# A nanobody against a putative transcriptional regulator

The surface that this nanobody covered on its target, a putative transcriptional regulator, joined a helical face bearing leucines and a glutamate to a short loop built around alanine and glycine. All structures and binding effects here were computed, and experiments might show otherwise.

Target sequence: MPAPTASKSIDKQALTPLELEIMQVLWSAGPSTASEVVPQLAGNLAYNTVQTMLQVLLRKGRVKRVAEGRAYRYRATVTRERAAGSAISDLVKRMFGGSAEAMLLAMVDAGQVGAEDLQRARKALQAAEKSAEAAAKEARG

Starting nanobody: QVQLVESGGGLVQPGRSLRLSCAASGYTIADDTMAWYRQAPGKQRELVASIGPVGRTSYADSVKGRFTISRDNGKNTVYLQMNSLKPEDTAVYYCNVNRKNYWGQGTQVTVSS

Predicted structure:
């Protein structure tokens, strides 16, 4: 039975928990060497393990690096916010047919979002719309 | 002024449970790896458990299956649930913000019949 092999370019798939933790270090602390990453991770991971994971992230396109002396300094290729936004957009496309409403309703049905959450989200949206409208009116005036 | 305040220690019999808390003030811990260390008299401080910002945990071999680290970023607090306590768990337990070298004053745990 042939494996359901993704194309070579799709090696940018979901990150493991450790890979994601390394990305969180890079997003939080900024560009870092492997030796600077090690003490920020949970547990007592070996330097070579972290090095290997950084190379995996490099192959997955999630980090870039530049030479710095005898080491490399790694940086995330996109911001935390943009990475999160892309993950959410992909989820909506793949599981909910591109419908944010369908995803929101699924979250409600699963007990992940309640009425108070929705009211707070509605208030935040209304406040943002009022601020944007006021700023546009002031700019015309 | 950063403070870490541990609580929940005490004297318990072997086989019993304790839950330690570490409340942080003056510093938001949400993006940090948090850890519990312990130090028994005459011994070096050792890492017991740690939890990263996305929830990945790690445990010393001596406590795996018995201890559980968790965090509540909304309360800016880290916990250590200690089950099936043994006399060798007797130590002062310290909370630590990894990398920042912030330490609490510690809470004593004594497991004795």
């Amino acid at each position: 039975m042939p494996a359901p092999t993704a194309s070579k370019s799709i090696d940018k798939q979901a990150l493991t928990p450790l890979e994601l933790e390394i990305m969180q270090v890079l997003w939080s602390a900024g560009p870092s060497t492997a030796s600077e990453v090690v003490p920020q991770l949970a547990g007592n991971l070996a330097y070579n393990t972290v090095q290997t994971m950084l190379q995996v992230l490099l192959r997955k396109g999630r980090v870039k690096r530049v030479a710095e002396g005898r080491a490399y300094r790694y940086r995330a290729t996109v911001t935390r916010e943009r990475a999160a936004g892309s993950a959410i957009s992909d989820l909506v496309k793949r599981m909910f047919g591109g419908s944010a409403e369908a995803m929101l309703l699924a979250m409600v049905d699963a007990g992940q979002v309640g009425a108070e959450d929705l009211q707070r989200a509605r208030k935040a949206l209304q406040a943002a719309e009022k601020s944007a409208e006021a700023a546009a009116k002031e700019a015309r005036g | 002024q950063v403070q870490l305040v541990e609580s929940g220690g005490g004297l318990v019999q072997p086989g019993r449970s304790l839950r330690l808390s570490c409340a942080a003030s003056g510093y938001t811990i949400a993006d940090d790896t948090m850890a519990w260390y312990r130090q028994a008299p005459g011994k070096q401080r050792e890492l017991v458990a740690s939890i990263g910002p996305v929830g990945r945990t790690s445990y010393a071999d001596s406590v795996k299956g018995r201890f559980t680290i968790s965090r509540d970023n909304g309360k800016n607090t880290v916990y250590l649930q200690m089950n099936s306590l043994k006399p060798e768990d007797t130590a002062v337990y310290y909370c630590n913000v990894n990398r920042k070298n912030y330490w609490g004053q510690g809470t004593q745990v004594t497991v004795s019949s």

Numbering runs sequentially along each chain, without an antibody scheme. Each variant was made from the current lead, initially the starting nanobody.

## The CDRs along the target loop

With T33H in CDR1 and G52K in CDR2, the predicted interface was far worse than the current lead's. Binder T33 had hydrogen-bonded to the backbone of target Q40 and rested against L41 and A42, while binder G52 grazed target E21 and A42. No reliable pose emerged; either larger side chain may have crowded the loop.

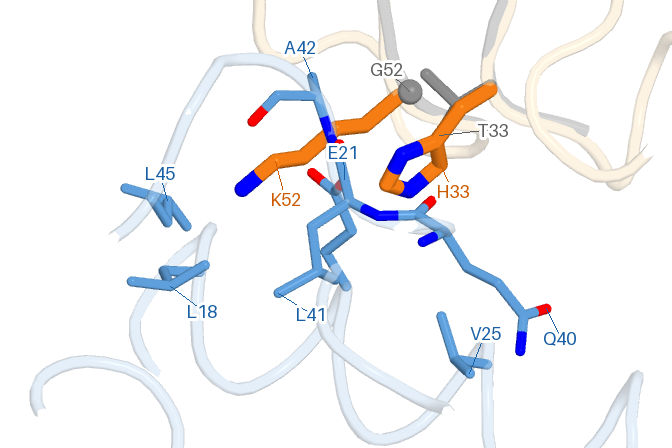
T33H and G52K laid onto the earlier pose near target E21, Q40 and A42, with old side chains gray, new ones orange and target residues blue. Here and below, any dashes link polar atoms that lie close in one sampled model; the description keeps to bonds found in a majority of the models.

The variant carrying S50I and G52M had much lower predicted affinity than the current lead. Binder S50 had touched target A42 and hydrogen-bonded to the G43 backbone. Isoleucine lacks a hydroxyl and methionine adds bulk, so either could have been responsible.

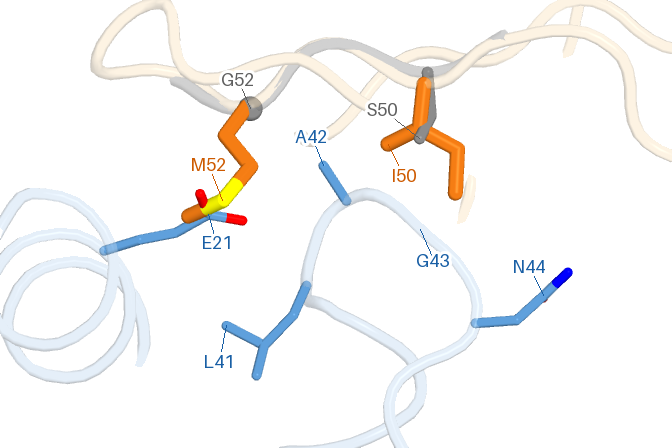
S50I and G52M laid onto the earlier pose beside target E21, A42 and G43.

Following T33L and R99H, the modelled complex was far less stable. Both binder residues had contacted target Q40, T33 by a hydrogen bond and R99, in CDR3, by packing. The pair may have loosened that hold from two sides, although the new contacts were uncertain.

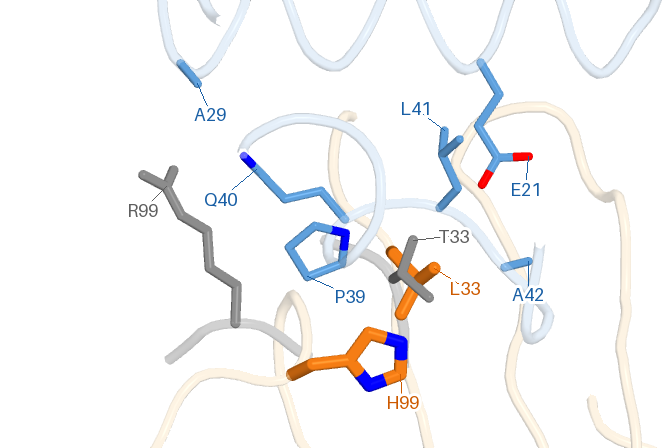
T33L and R99H with target A29, Q40 and L41.

With R99Q alone in place, predicted binding fell. Glutamine is shorter than arginine and uncharged, and perhaps could not reproduce its packing against target Q40, but no dependable pose confirmed this.

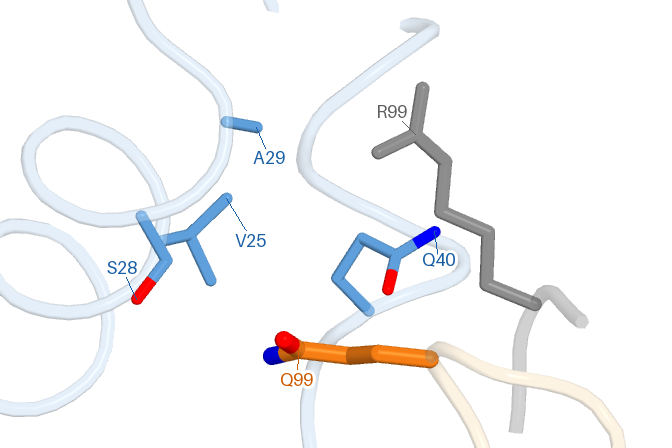
R99Q with target S28, A29 and Q40.

## CDR2 between helix and loop

The change R56G was predicted to weaken the interaction greatly. Binder R56 had spanned both parts of the site, lying against target P17, L18, E21 and A42, with a salt bridge to E21 and a hydrogen bond to the A42 backbone. Glycine has no side chain to supply these contacts, which probably explained the loss.

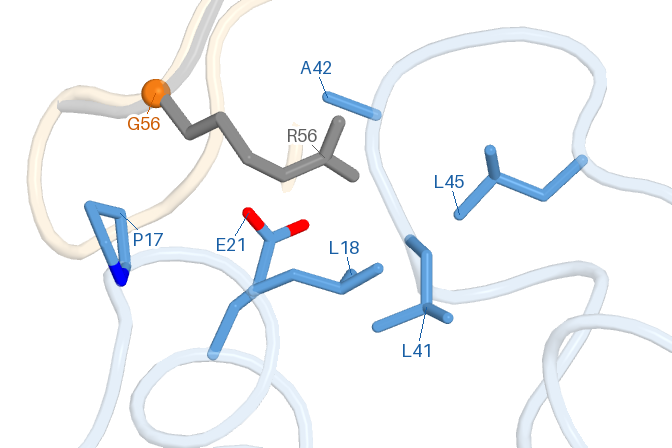
R56G laid onto the earlier pose among target P17, L18, E21 and A42.

For S58L, the computed interface was far poorer than the current lead's. Binder S58 had only brushed target A42 and G43, yet the variant could not be placed reliably. A light contact may still have left too little room for leucine.

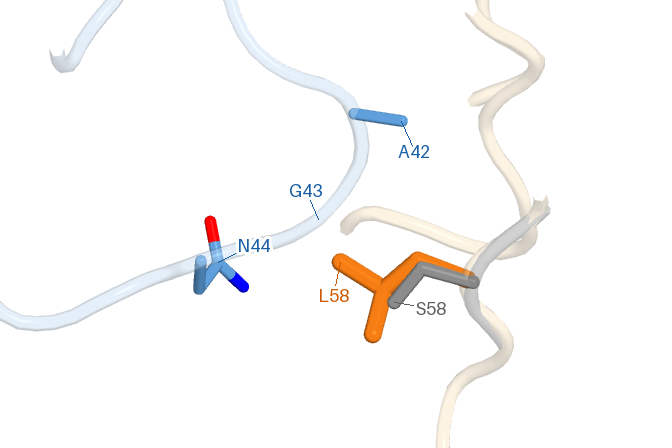
S58L laid onto the earlier pose beside target A42, G43 and N44.

## The edges of the site

Variant N98Y, in CDR3, showed sharply decreased affinity in the prediction. Binder N98 had hydrogen-bonded to the backbone of target P39. The large, rigid tyrosine ring may have fitted poorly there, though its position remained unresolved.

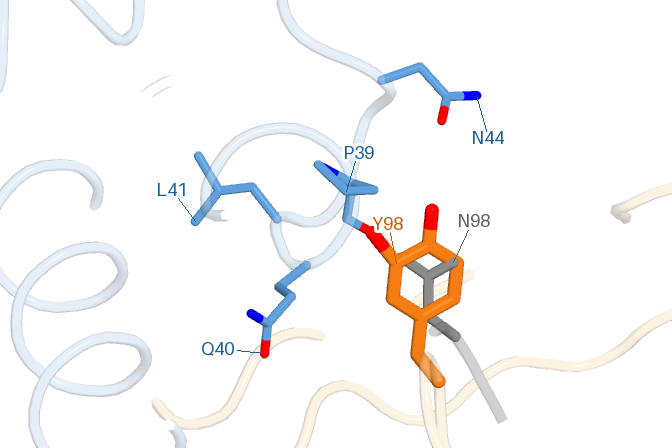
N98Y with target P39, Q40, L41 and N44.

After D31P and S58K, the complex was predicted to be much less stable. Binder D31, in CDR1, had made only glancing contact with target S28 and R80. Proline could have distorted CDR1, or lysine could have crowded target A42 and G43; the pairing left the cause open.

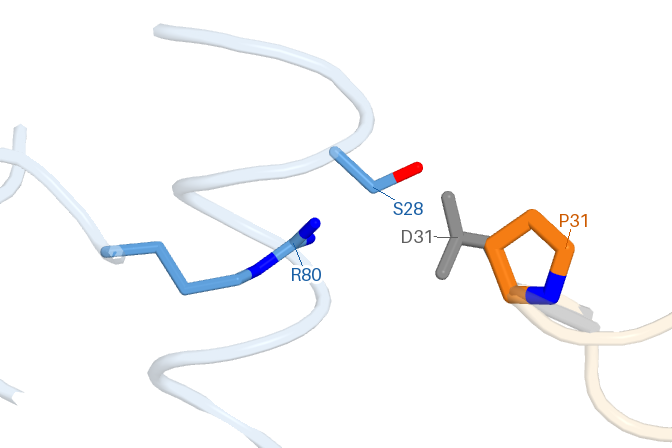
D31P laid onto the earlier pose near target S28 and R80.

## Side chains around target A42

With R56Y in place, predicted binding dropped steeply. Tyrosine offered a large packing surface but no positive charge for target E21. Taken with the glycine variant, this suggested that bulk alone could not replace arginine's charge, reach and hydrogen bonding.

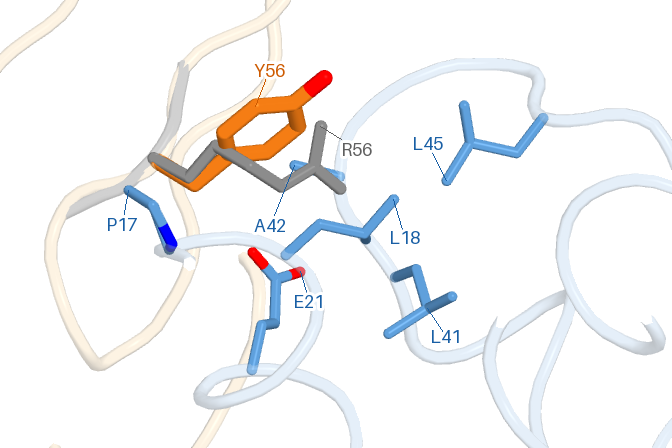
R56Y laid onto the earlier pose among target L18, E21 and A42.

Together, S50T and I51V in CDR2 weakened the modelled interaction. Threonine kept a hydroxyl, but its extra methyl may have disturbed the bond to target G43. Binder I51 had scarcely met target A42, though shortening it could have shifted CDR2. Even this conservative pair yielded no trustworthy pose.

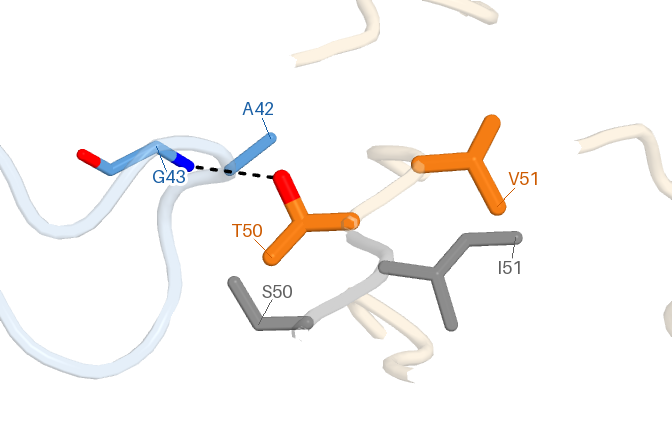
S50T and I51V beside target A42 and G43.

The interface with T33Y was expected to be far worse than that of the current lead. This variant isolated binder position 33, where threonine had fitted against target Q40, L41 and A42. Like the earlier histidine and leucine, tyrosine was probably too large to sit so near the target backbone.

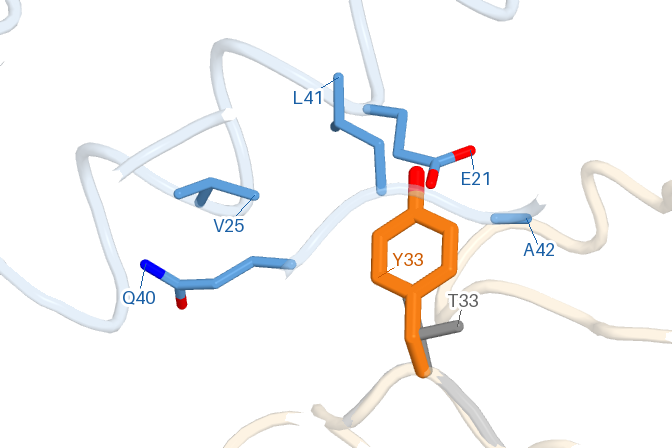
T33Y laid onto the earlier pose near target Q40, L41 and A42.

The variant combining T33I and S50W had greatly reduced predicted affinity. It replaced the small hydroxyl-bearing residues that had bonded to the backbone at target Q40 and G43. Larger hydrophobic groups presumably suited these polar atoms poorly, but their separate effects were unknown.

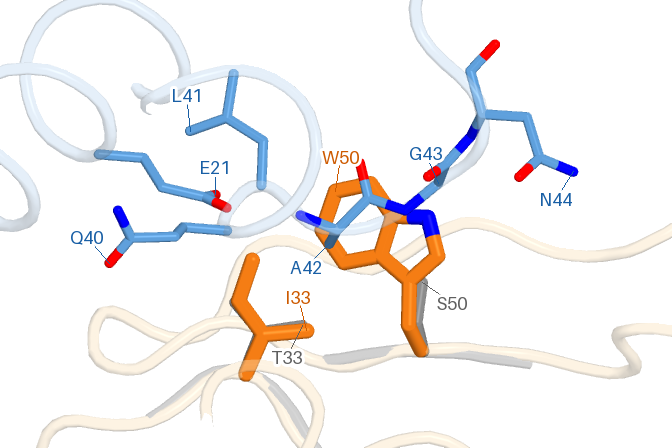
T33I and S50W laid onto the earlier pose along target Q40 to N44.

Following S58Q, the computed complex was far less stable, with no well-defined pose. Polar glutamine thus fared like nonpolar leucine beside target A42 and G43, pointing to size as the likelier problem.

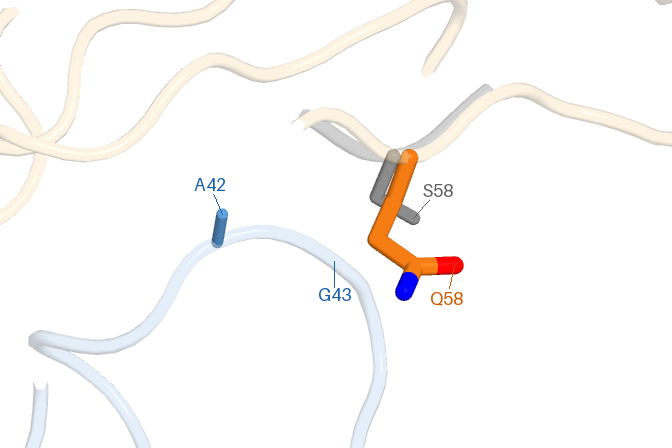
S58Q beside target A42 and G43.

## The rim of the interface

With N98K and K100G in CDR3, predicted binding rose, and this variant became the current lead. Binder K98 gave up the hydrogen bond to target P39 and only skimmed P39, Q40, L41 and G43. Binder position 100 made no lasting contact before or after, while binder P53 gained packing against target Q24. A flexible lysine may have been easier to accommodate than tyrosine, or glycine may have relaxed CDR3. The contacts did not clearly explain the gain, and neither change could be credited alone.

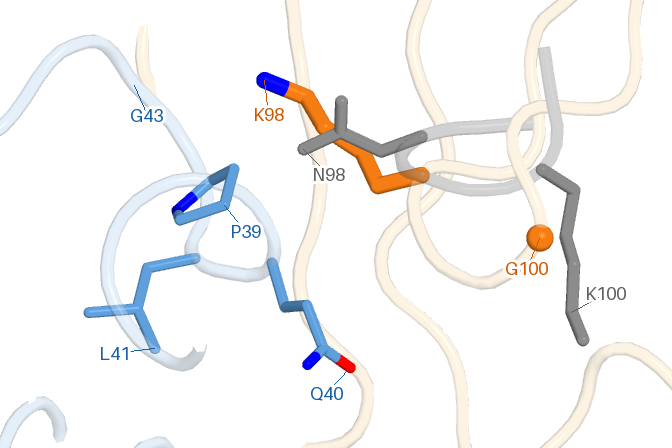
N98K and K100G with target P39, Q40, L41 and G43.

Adding D31Y strengthened the predicted interaction, and this change was also carried forward. In the current lead, binder D31 had formed a salt bridge with target R80; tyrosine packed against that arginine instead. An aromatic ring can lie favorably against arginine, and here that may have been worth more than the charge pair. Meanwhile, binder V54 exchanged its contact with target Q24 for one with P17.

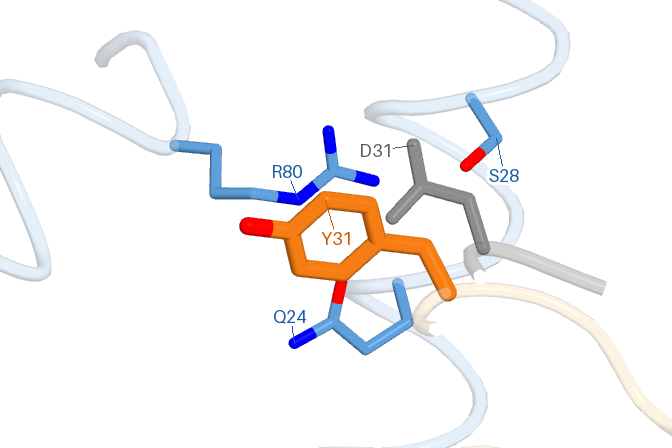
D31Y with target Q24, S28 and R80.

For S58A, the predicted interface was about equal to that of the current lead, so serine was retained. Alanine touched target A42 and G43 just as lightly, suggesting that smallness mattered here and the hydroxyl was dispensable.

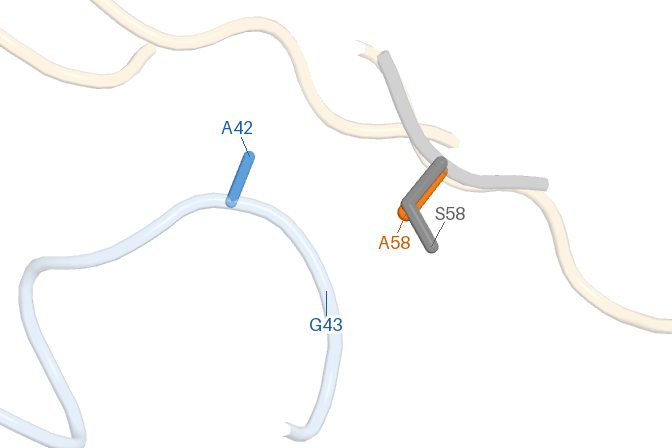
S58A beside target A42 and G43.

## The interface as a whole

The best design carried D31Y, N98K and K100G. It was predicted to bind far better than the starting nanobody, with moderate confidence in its modelled interface.

Final nanobody: QVQLVESGGGLVQPGRSLRLSCAASGYTIAYDTMAWYRQAPGKQRELVASIGPVGRTSYADSVKGRFTISRDNGKNTVYLQMNSLKPEDTAVYYCNVKRGNYWGQGTQVTVSS

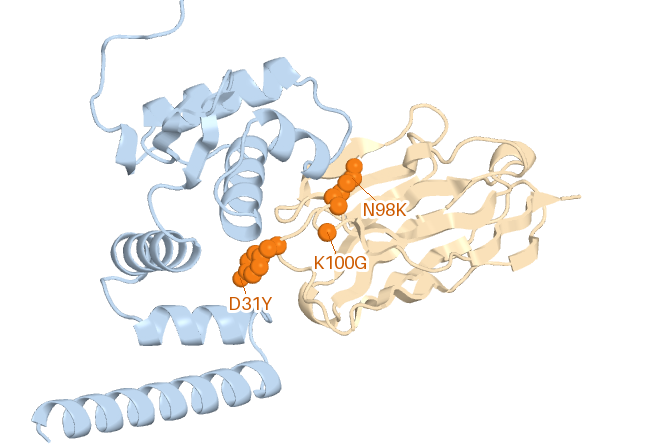
The whole final complex, with the target pale blue, the binder pale orange and the side chains changed from the start as orange spheres.

The predictions favored small side chains facing the target loop. Binder T33 and S50 hydrogen-bonded to its backbone, and position 58 accepted serine or alanine. Binder R56 tied the loop to the helix through target A42 and E21, while binder P53 and V54 supplied compact nonpolar packing on that helix. At the rim, the predictions preferred an aromatic Y31 against target R80, the binder's K98 and G100 as a pair, and arginine at binder position 99, which finally lay against target S28 and A29.

The changes to avoid, by these predictions, were replacing binder R56 or R99, enlarging position 33 or 58, and putting tyrosine at 98. Added bulk at binder positions 50 and 52 also looked unfavorable, although it was tried only alongside other changes.